Antibody substitutions against a putative tRNA pseudouridine synthase C

The target is a putative tRNA pseudouridine synthase C from Bacteroidota, possibly a single domain: MSSKILSNKDNLQVIFEDNHIIIVNKRAGDIVQGDKTGDKPLSEVVKEYIAQKYNKPGNVYLGVVHRLDRPTTGIIVFSKTSKALPRLNKLFCGKRS

The starting antibody Fv, numbered sequentially along each chain: VH: EVQLVQSGAEVKKPGASVKVSCKASGYTFTDDDMYWVRQAPGQGLEWIGEIDPSDGETNFNEKFKSRATLTVDTSTSTAYLELSSLRSEDTAVYYCARLAVKPYWGQGTLVTVSS VL: DIQMTQSPSSLSASVGDRVTITCKASQNIVMILAWFQQKPGKAPKGLIRSADMLESGVPSRFSGSGSGTDFTLTISSLQPEDFATYYCQQLLSAPYTFGQGTKVEIK

Computed backbone of the complex, before any changes:
Amino acid sequence: MSSKILSNKDNLQVIFEDNHIIIVNKRAGDIVQGDKTGDKPLSEVVKEYIAQKYNKPGNVYLGVVHRLDRPTTGIIVFSKTSKALPRLNKLFCGKRS
Amino acid sequence: EVQLVQSGAEVKKPGASVKVSCKASGYTFTDDDMYWVRQAPGQGLEWIGEIDPSDGETNFNEKFKSRATLTVDTSTSTAYLELSSLRSEDTAVYYCARLAVKPYWGQGTLVTVSS
Amino acid sequence: DIQMTQSPSSLSASVGDRVTITCKASQNIVMILAWFQQKPGKAPKGLIRSADMLESGVPSRFSGSGSGTDFTLTISSLQPEDFATYYCQQLLSAPYTFGQGTKVEIK
Repeated sequence: MSSKILSNKDNLQVIFEDNHIIIVNKRAGDIVQGDKTGDKPLSEVVKEYIAQKYNKPGNVYLGVVHRLDRPTTGIIVFSKTSKALPRLNKLFCGKRS
Repeated sequence: EVQLVQSGAEVKKPGASVKVSCKASGYTFTDDDMYWVRQAPGQGLEWIGEIDPSDGETNFNEKFKSRATLTVDTSTSTAYLELSSLRSEDTAVYYCARLAVKPYWGQGTLVTVSS
Repeated sequence: DIQMTQSPSSLSASVGDRVTITCKASQNIVMILAWFQQKPGKAPKGLIRSADMLESGVPSRFSGSGSGTDFTLTISSLQPEDFATYYCQQLLSAPYTFGQGTKVEIK
């Protein structure tokens, strides 16, 4: 059985991107944000992709829209700007009874 | 209670401009973006653009970008849409709407453009 | 721009019928879709956000489903007050486009 393939800046499956948003296909085994495993989180992979694509040597802002990271293999929406993150979260924010 | 109260109906000639106001109450005006949407008679809804009242930053549907101006006056909690170089096809009801968890819409402002 | 296509453009139904309206996006919008109801001479009213989250005060006979490009609004048992035009709107990327609308008429 071969090892699962993790996302990196060169194989990232980008579904949609504009100035404010990037949507990627999460591979099975990717983690969205850092944990104790030592694997590079998908959020850091996406930052590297943006830095490479747009030739940005500094830190890249990336916000995670929590509701959309549920499937272990699924679509994850990230905000590329601090302004877009609250807007996207408001679309999924709500009280559950 | 959130309310968006719009200015009254306007009749304009082609080539003129119109300015529609939208006064907000019942929430902190600078917390949420304000949308503008129009609906021509018997037609569907068309997004015009949005403004962030906290800093005045705007974003437009490219169709309107050259003719539309969005502004706010935070001292009166009022948003404004100005549309210039009016044509007969700009005849529509113009709505403001708050971008938030629960959307709230103004009552609409009919703008009629006729010679 | 992301185009939203609704089907059908209109339908006739009786009180008590199950009504299904579909909305197709020209590209993947994940679940960032809202449904609105509009009665003649009135502003639109929010029904559903995030494809499947019912707005407060909306009757439970309304439900939404779908993700990606294909979305459905369902009215499980149509009531007299449900005769209206229904719109979907994508809220992923500007311009935040609407579907062309679906008019639900009494049979």

None of these antibodies has been made or assayed, so every structure and binding effect is a computed prediction.

Problem. How do heavy p.Asp55Trp, heavy p.Val101Glu and light p.Ile32Met affect the starting antibody?

Solution. Predicted binding is reduced. In the parent sequence, heavy Asp55 (CDR-H2) forms a salt bridge with target Lys83, heavy Val101 (CDR-H3) rests against target Lys90, and light Ile32 (CDR-L1) meets target Phe92. Tryptophan cannot keep the salt bridge, but the mutant has no reliable pose to show which loss matters.

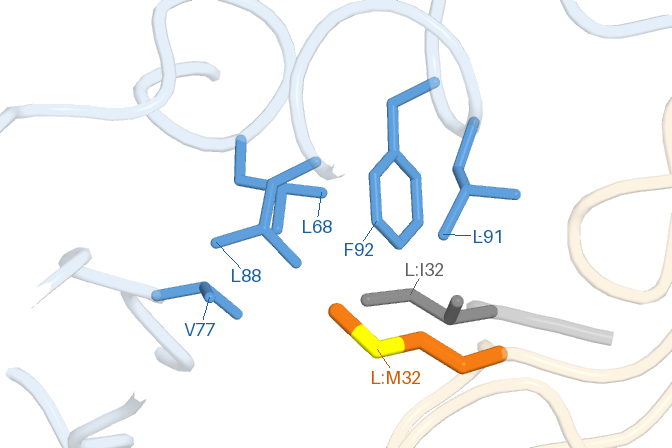
Light p.Ile32Met near target Leu91 and Phe92, with the old side chain gray, the new one orange and target residues blue. Throughout, dashed lines are the polar contacts of just the one model drawn; the text counts only contacts that most of the models share.

Problem. What follows from light p.Val30Met, p.Arg49Met and p.Leu91Glu?

Solution. Predicted affinity is much lower, and the placement is uncertain. Originally, light Val30 sits against target Ile23, Leu68 and Ile75, framework Arg49 hydrogen-bonds to the backbone of target Cys93, and light Leu91 (CDR-L3) touches target Leu91. Methionine lacks arginine's hydrogen-bond donors, while glutamate may bring charge into a greasy contact.

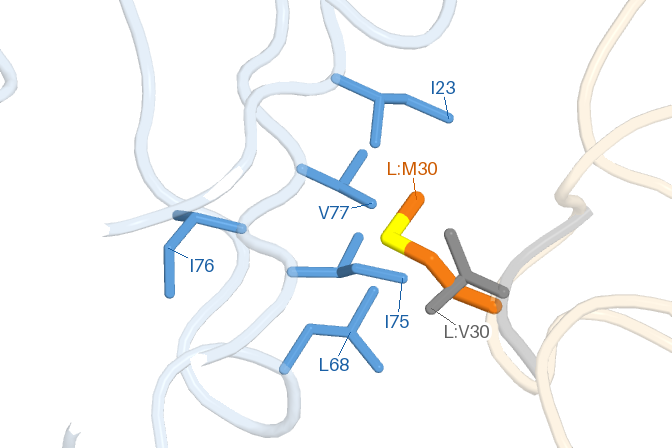
Light p.Val30Met laid onto the parent's pose, near target Ile23, Leu68 and Ile75.

Problem. Do heavy p.Asp52Tyr and light p.Val30Thr help or hurt?

Solution. They are expected to hurt. Tyrosine removes the charge that pairs heavy Asp52 with target Lys83. Threonine keeps valine's shape but offers a hydroxyl to a hydrophobic patch. Either could be responsible, and the model finds no dependable pose.

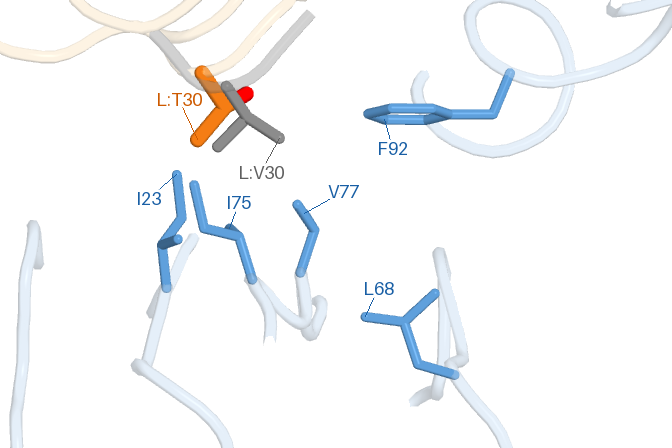
Light p.Val30Thr near target Ile23, Leu68 and Ile75.

Problem. How does a mutant with light p.Ile32Met, p.Asp52Gln and p.Tyr96Leu compare?

Solution. It is less likely to bind, by the model, and its pose is unresolved. Light Tyr96 (CDR-L3) lies against target Arg87 with a hydrogen bond that leucine cannot make, while light Asp52 (CDR-L2) has no stable contact to lose. Flexible methionine at light 32 appears in a second weaker mutant, though never alone.

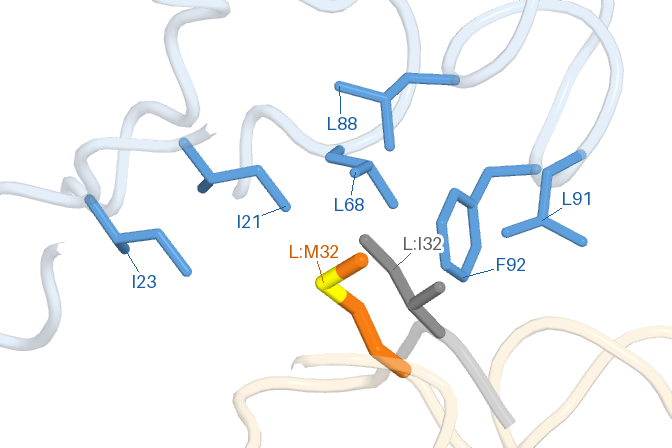
Light p.Ile32Met near target Ile21, Ile23 and Phe92.

Problem. What is the effect of heavy p.Ser54Glu with light p.Val30Ile and p.Met53Arg?

Solution. The mutant is predicted to bind more weakly. Heavy Ser54 has no lasting contact, and isoleucine only modestly enlarges light Val30. Light Met53 (CDR-L2) lies against target Phe92 and Arg96, so an arginine there might meet repulsion, though no trustworthy pose confirms it.

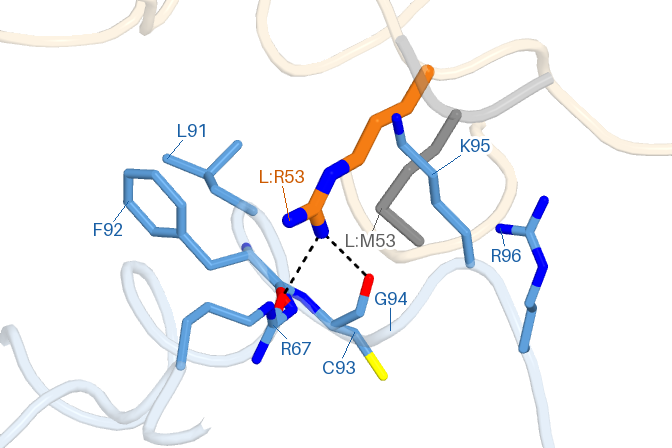
Light p.Met53Arg near target Phe92 and Arg96.

Problem. What happens with heavy p.Ala100Ser and light p.Ile32Phe?

Solution. Predicted binding is improved, and the mutant becomes the parent sequence. Where isoleucine meets only target Phe92, light Phe32 also reaches target Ile23 and Val77, suggesting that the ring fills a hydrophobic hollow better. Heavy position 100 makes no steady contact before or after. Elsewhere, heavy Asp33 and Asp52 gain salt bridges to target Arg87, while light Gln27 and Asn28 loosen from target Phe16 and Ile15.

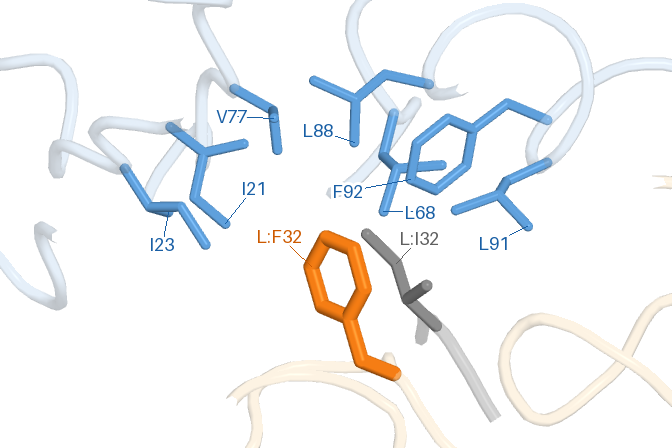
Light p.Ile32Phe among target Ile23, Val77 and Phe92.

Problem. How does this parent respond to heavy p.Asp55Trp and light p.Arg49Phe?

Solution. The mutant is far less likely to bind, by the model, and cannot be placed reliably. Heavy Asp55 pairs with target Lys83, and light Arg49 hydrogen-bonds to the backbone of target Leu91 and Cys93. Aromatic bulk probably replaces neither interaction.

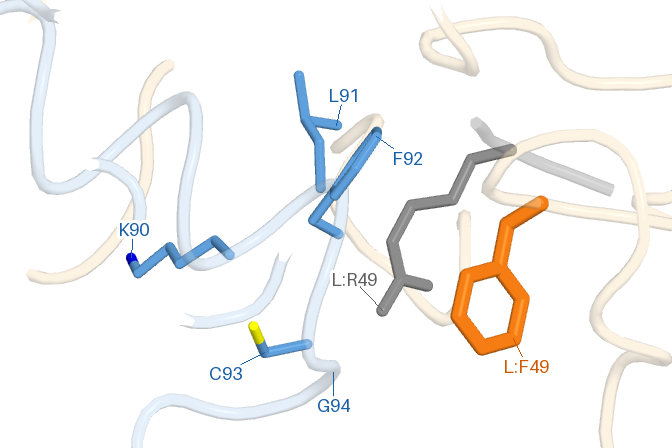
Light p.Arg49Phe near target Leu91 and Cys93.

Problem. What do heavy p.Asp33Thr, light p.Leu54Phe and light p.Ser93Pro do together?

Solution. Predicted affinity is higher, and all three enter the parent sequence. Light Phe54 (CDR-L2) keeps leucine's backbone hydrogen bond to target Lys95 and adds packing along target Lys95, Arg96 and Ser97. Light Pro93 preserves the contact with target Phe16 and may stiffen CDR-L3. These possible gains seem to outweigh the salt bridge to target Arg87 that heavy Thr33 (CDR-H1) gives up.

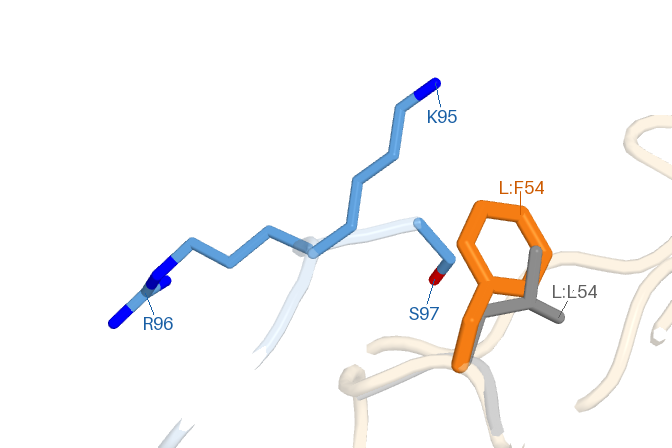
Light p.Leu54Phe beside target Lys95, Arg96 and Ser97.

Problem. What is expected from light p.Asn28Ile and p.Phe32Ala?

Solution. The mutant is predicted to bind much more weakly. Light Asn28 only grazes target Ile15, whereas isoleucine nestles against target Ile15 and Ile75. However, light Phe32 spans target Ile21, Ile23, Leu91 and Phe92, and alanine retains only Phe92. The vacated space is the likelier cause.

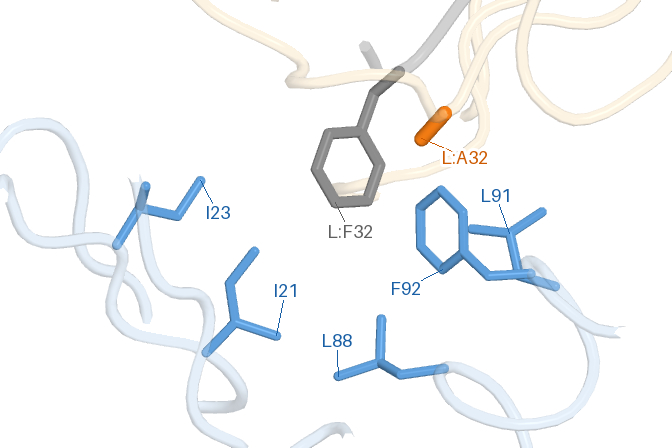
Light p.Phe32Ala near target Ile21, Ile23, Leu91 and Phe92.

Problem. How does the parent fare with heavy p.Ser100Ala, light p.Ser50Ala and light p.Leu92Phe?

Solution. Predicted binding is greatly reduced. Light Ala50 (CDR-L2) still touches the target but loses serine's hydrogen bond to the backbone of target Leu91. Light Phe92 (CDR-L3) extends leucine's contact with target Phe16 to Ile21 and Ile23, while light Phe32 loses target Ile21, so the rings may compete for room. Heavy position 100 has no steady contact either way.

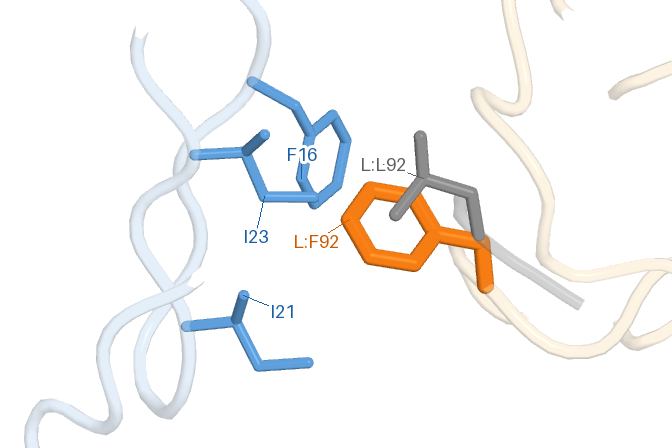
Light p.Leu92Phe near target Phe16, Ile21 and Ile23.

Problem. What results from heavy p.Asp52Phe with light p.Asp52Tyr and p.Leu92Trp?

Solution. Predicted affinity falls sharply. Heavy Phe52 forfeits salt bridges to target Lys83 and Arg87. Light Tyr52 loses a salt bridge to target Arg96 and backbone bonds to target Ser97, merely brushing target His66 and Leu68. Light Trp92 leaves target Phe16 for His20, Ile21 and Leu88 and hydrogen-bonds to target Asp18, which apparently does not compensate.

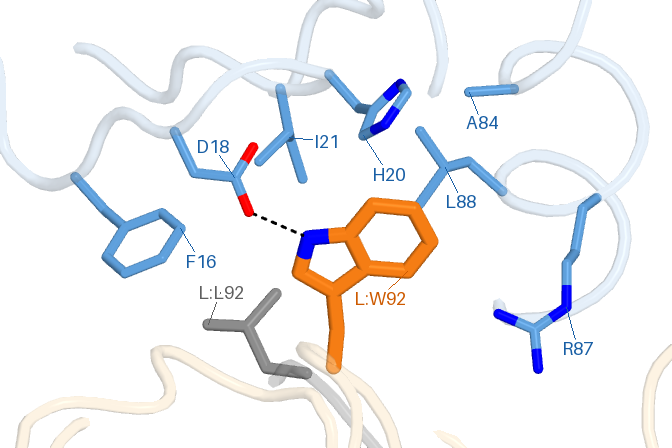
Light p.Leu92Trp near target Phe16, Asp18, His20 and Ile21, with the old binder laid onto the new pose.

Problem. How do heavy p.Lys102Asp, light p.Met31Leu and light p.Ala94Thr change matters?

Solution. They are expected to help, and the mutant becomes the parent sequence. Light Leu31 (CDR-L1) keeps target Phe92 and trades target Leu68 for Arg70, while heavy Ser100 gains a hydrogen bond to target Lys90. Heavy 102 and light 94 make no stable contact before or after. The contacts explain little, although replacing lysine with aspartate may suit this basic surface.

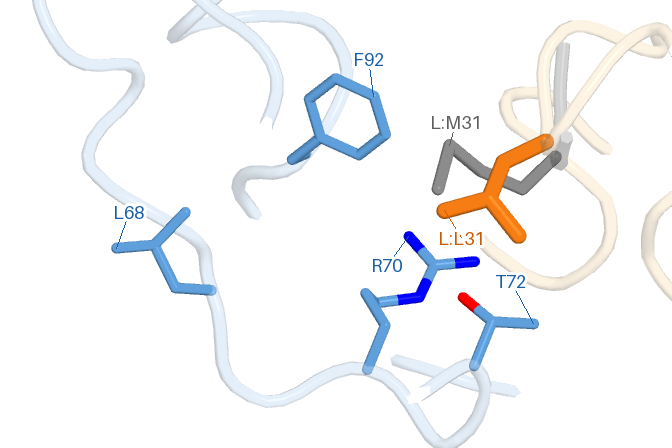
Light p.Met31Leu near target Leu68, Arg70 and Phe92.

Problem. What does the model make of light p.Val30Trp, p.Ala51Asp and p.Leu92Phe?

Solution. Predicted affinity is far lower, with no credible pose. Light Ala51 has no steady contact, but light Val30 meets target Ile23 and Ile75, and light Leu92 meets target Phe16 and Ile23. Two added rings may overcrowd this shared patch.

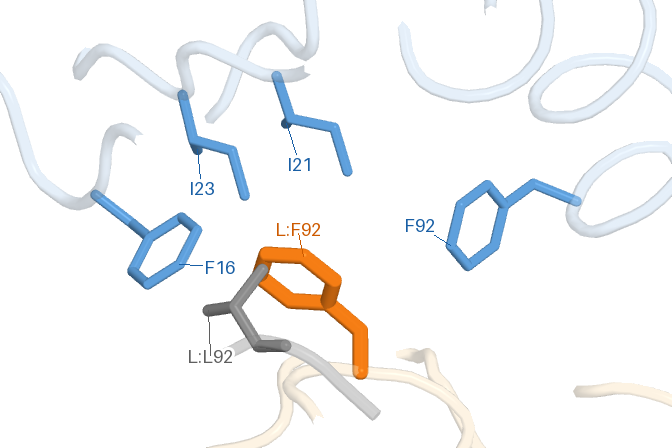
Light p.Leu92Phe near target Phe16, Ile21 and Ile23.

Problem. What is the outcome of light p.Asn28His, p.Phe32Arg and p.Leu92Lys?

Solution. The mutant is much less likely to bind, by the model, and its orientation is uncertain. Light Asn28 is peripheral, but light Phe32 and Leu92 together cover target Phe16, Ile21, Ile23 and Phe92. Burying positive charges against those nonpolar residues is probably costly.

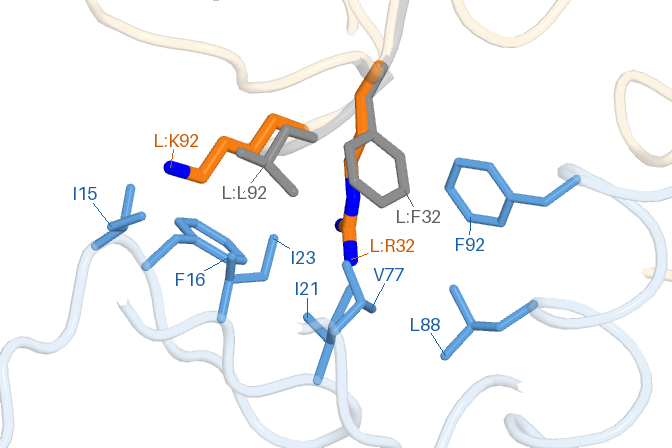
Light p.Phe32Arg and p.Leu92Lys laid onto the parent's pose, near target Phe16, Ile21, Ile23 and Phe92.

Problem. How do heavy p.Thr30Ser, heavy p.Asp32Asn and light p.Asp52Arg compare with the parent?

Solution. Predicted binding is essentially unchanged, and the parent sequence stays. In CDR-H1, heavy Ser30 loses a backbone hydrogen bond to target Arg87, and heavy Asn32 loses the salt bridge to target Lys90. Light Arg52 gives up a salt bridge to target Arg70 and approaches the like charge of target Arg96, but gains a hydrogen bond to target His66 and keeps the backbone bonds to target Ser97. The lost charge pairs may be dispensable, or offset.

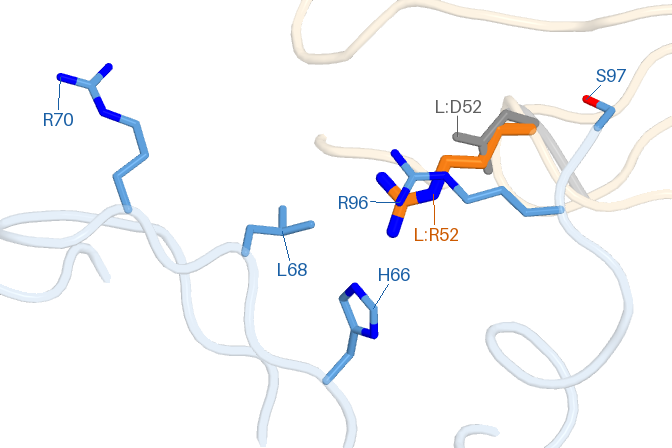
Light p.Asp52Arg near target His66, Arg70, Arg96 and Ser97.

The best design overall carries heavy p.Asp33Thr, p.Ala100Ser and p.Lys102Asp with light p.Met31Leu, p.Ile32Phe, p.Leu54Phe, p.Ser93Pro and p.Ala94Thr. It is predicted to bind much more tightly than the start, with moderate confidence in its interface: VH: EVQLVQSGAEVKKPGASVKVSCKASGYTFTDDTMYWVRQAPGQGLEWIGEIDPSDGETNFNEKFKSRATLTVDTSTSTAYLELSSLRSEDTAVYYCARLSVDPYWGQGTLVTVSS VL: DIQMTQSPSSLSASVGDRVTITCKASQNIVLFLAWFQQKPGKAPKGLIRSADMFESGVPSRFSGSGSGTDFTLTISSLQPEDFATYYCQQLLPTPYTFGQGTKVEIK

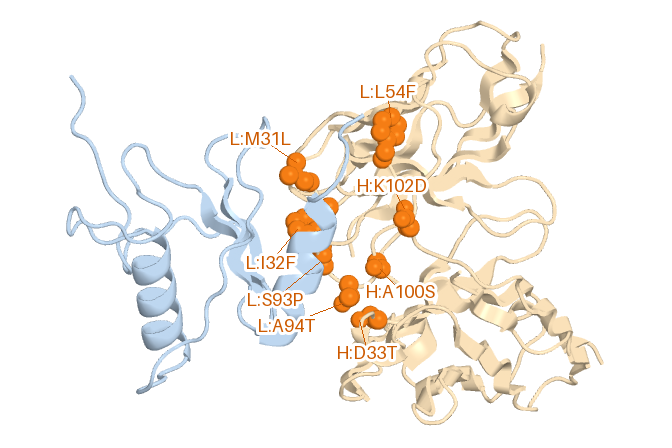
The final complex, with the target pale blue, the binder pale orange and side chains that differ from the start as orange spheres.

Since every mutant combines substitutions, each positional preference is an inference. The predictions favor a snug nonpolar cover over target Phe16, Ile21, Ile23, Ile75 and Phe92, made of valine at light 30, leucine at light 31, phenylalanine at light 32, leucine at light 92 and proline at light 93. They favor hydrogen-bond donors at light Arg49 and Ser50 for the backbone of target Leu91 and Cys93, with light Met53 and Phe54 lying along the target's tail. On the heavy chain, they favor acidic Asp52, Asp55 and Glu57 around target Lys83, with Asp52 also reaching target Arg87, while the charges at heavy 32, heavy 33 and light 52 look less important. They argue against putting charge into the hydrophobic patch, shrinking light Phe32, enlarging light Val30 or Leu92, and exchanging the CDR-H2 aspartates for aromatic rings.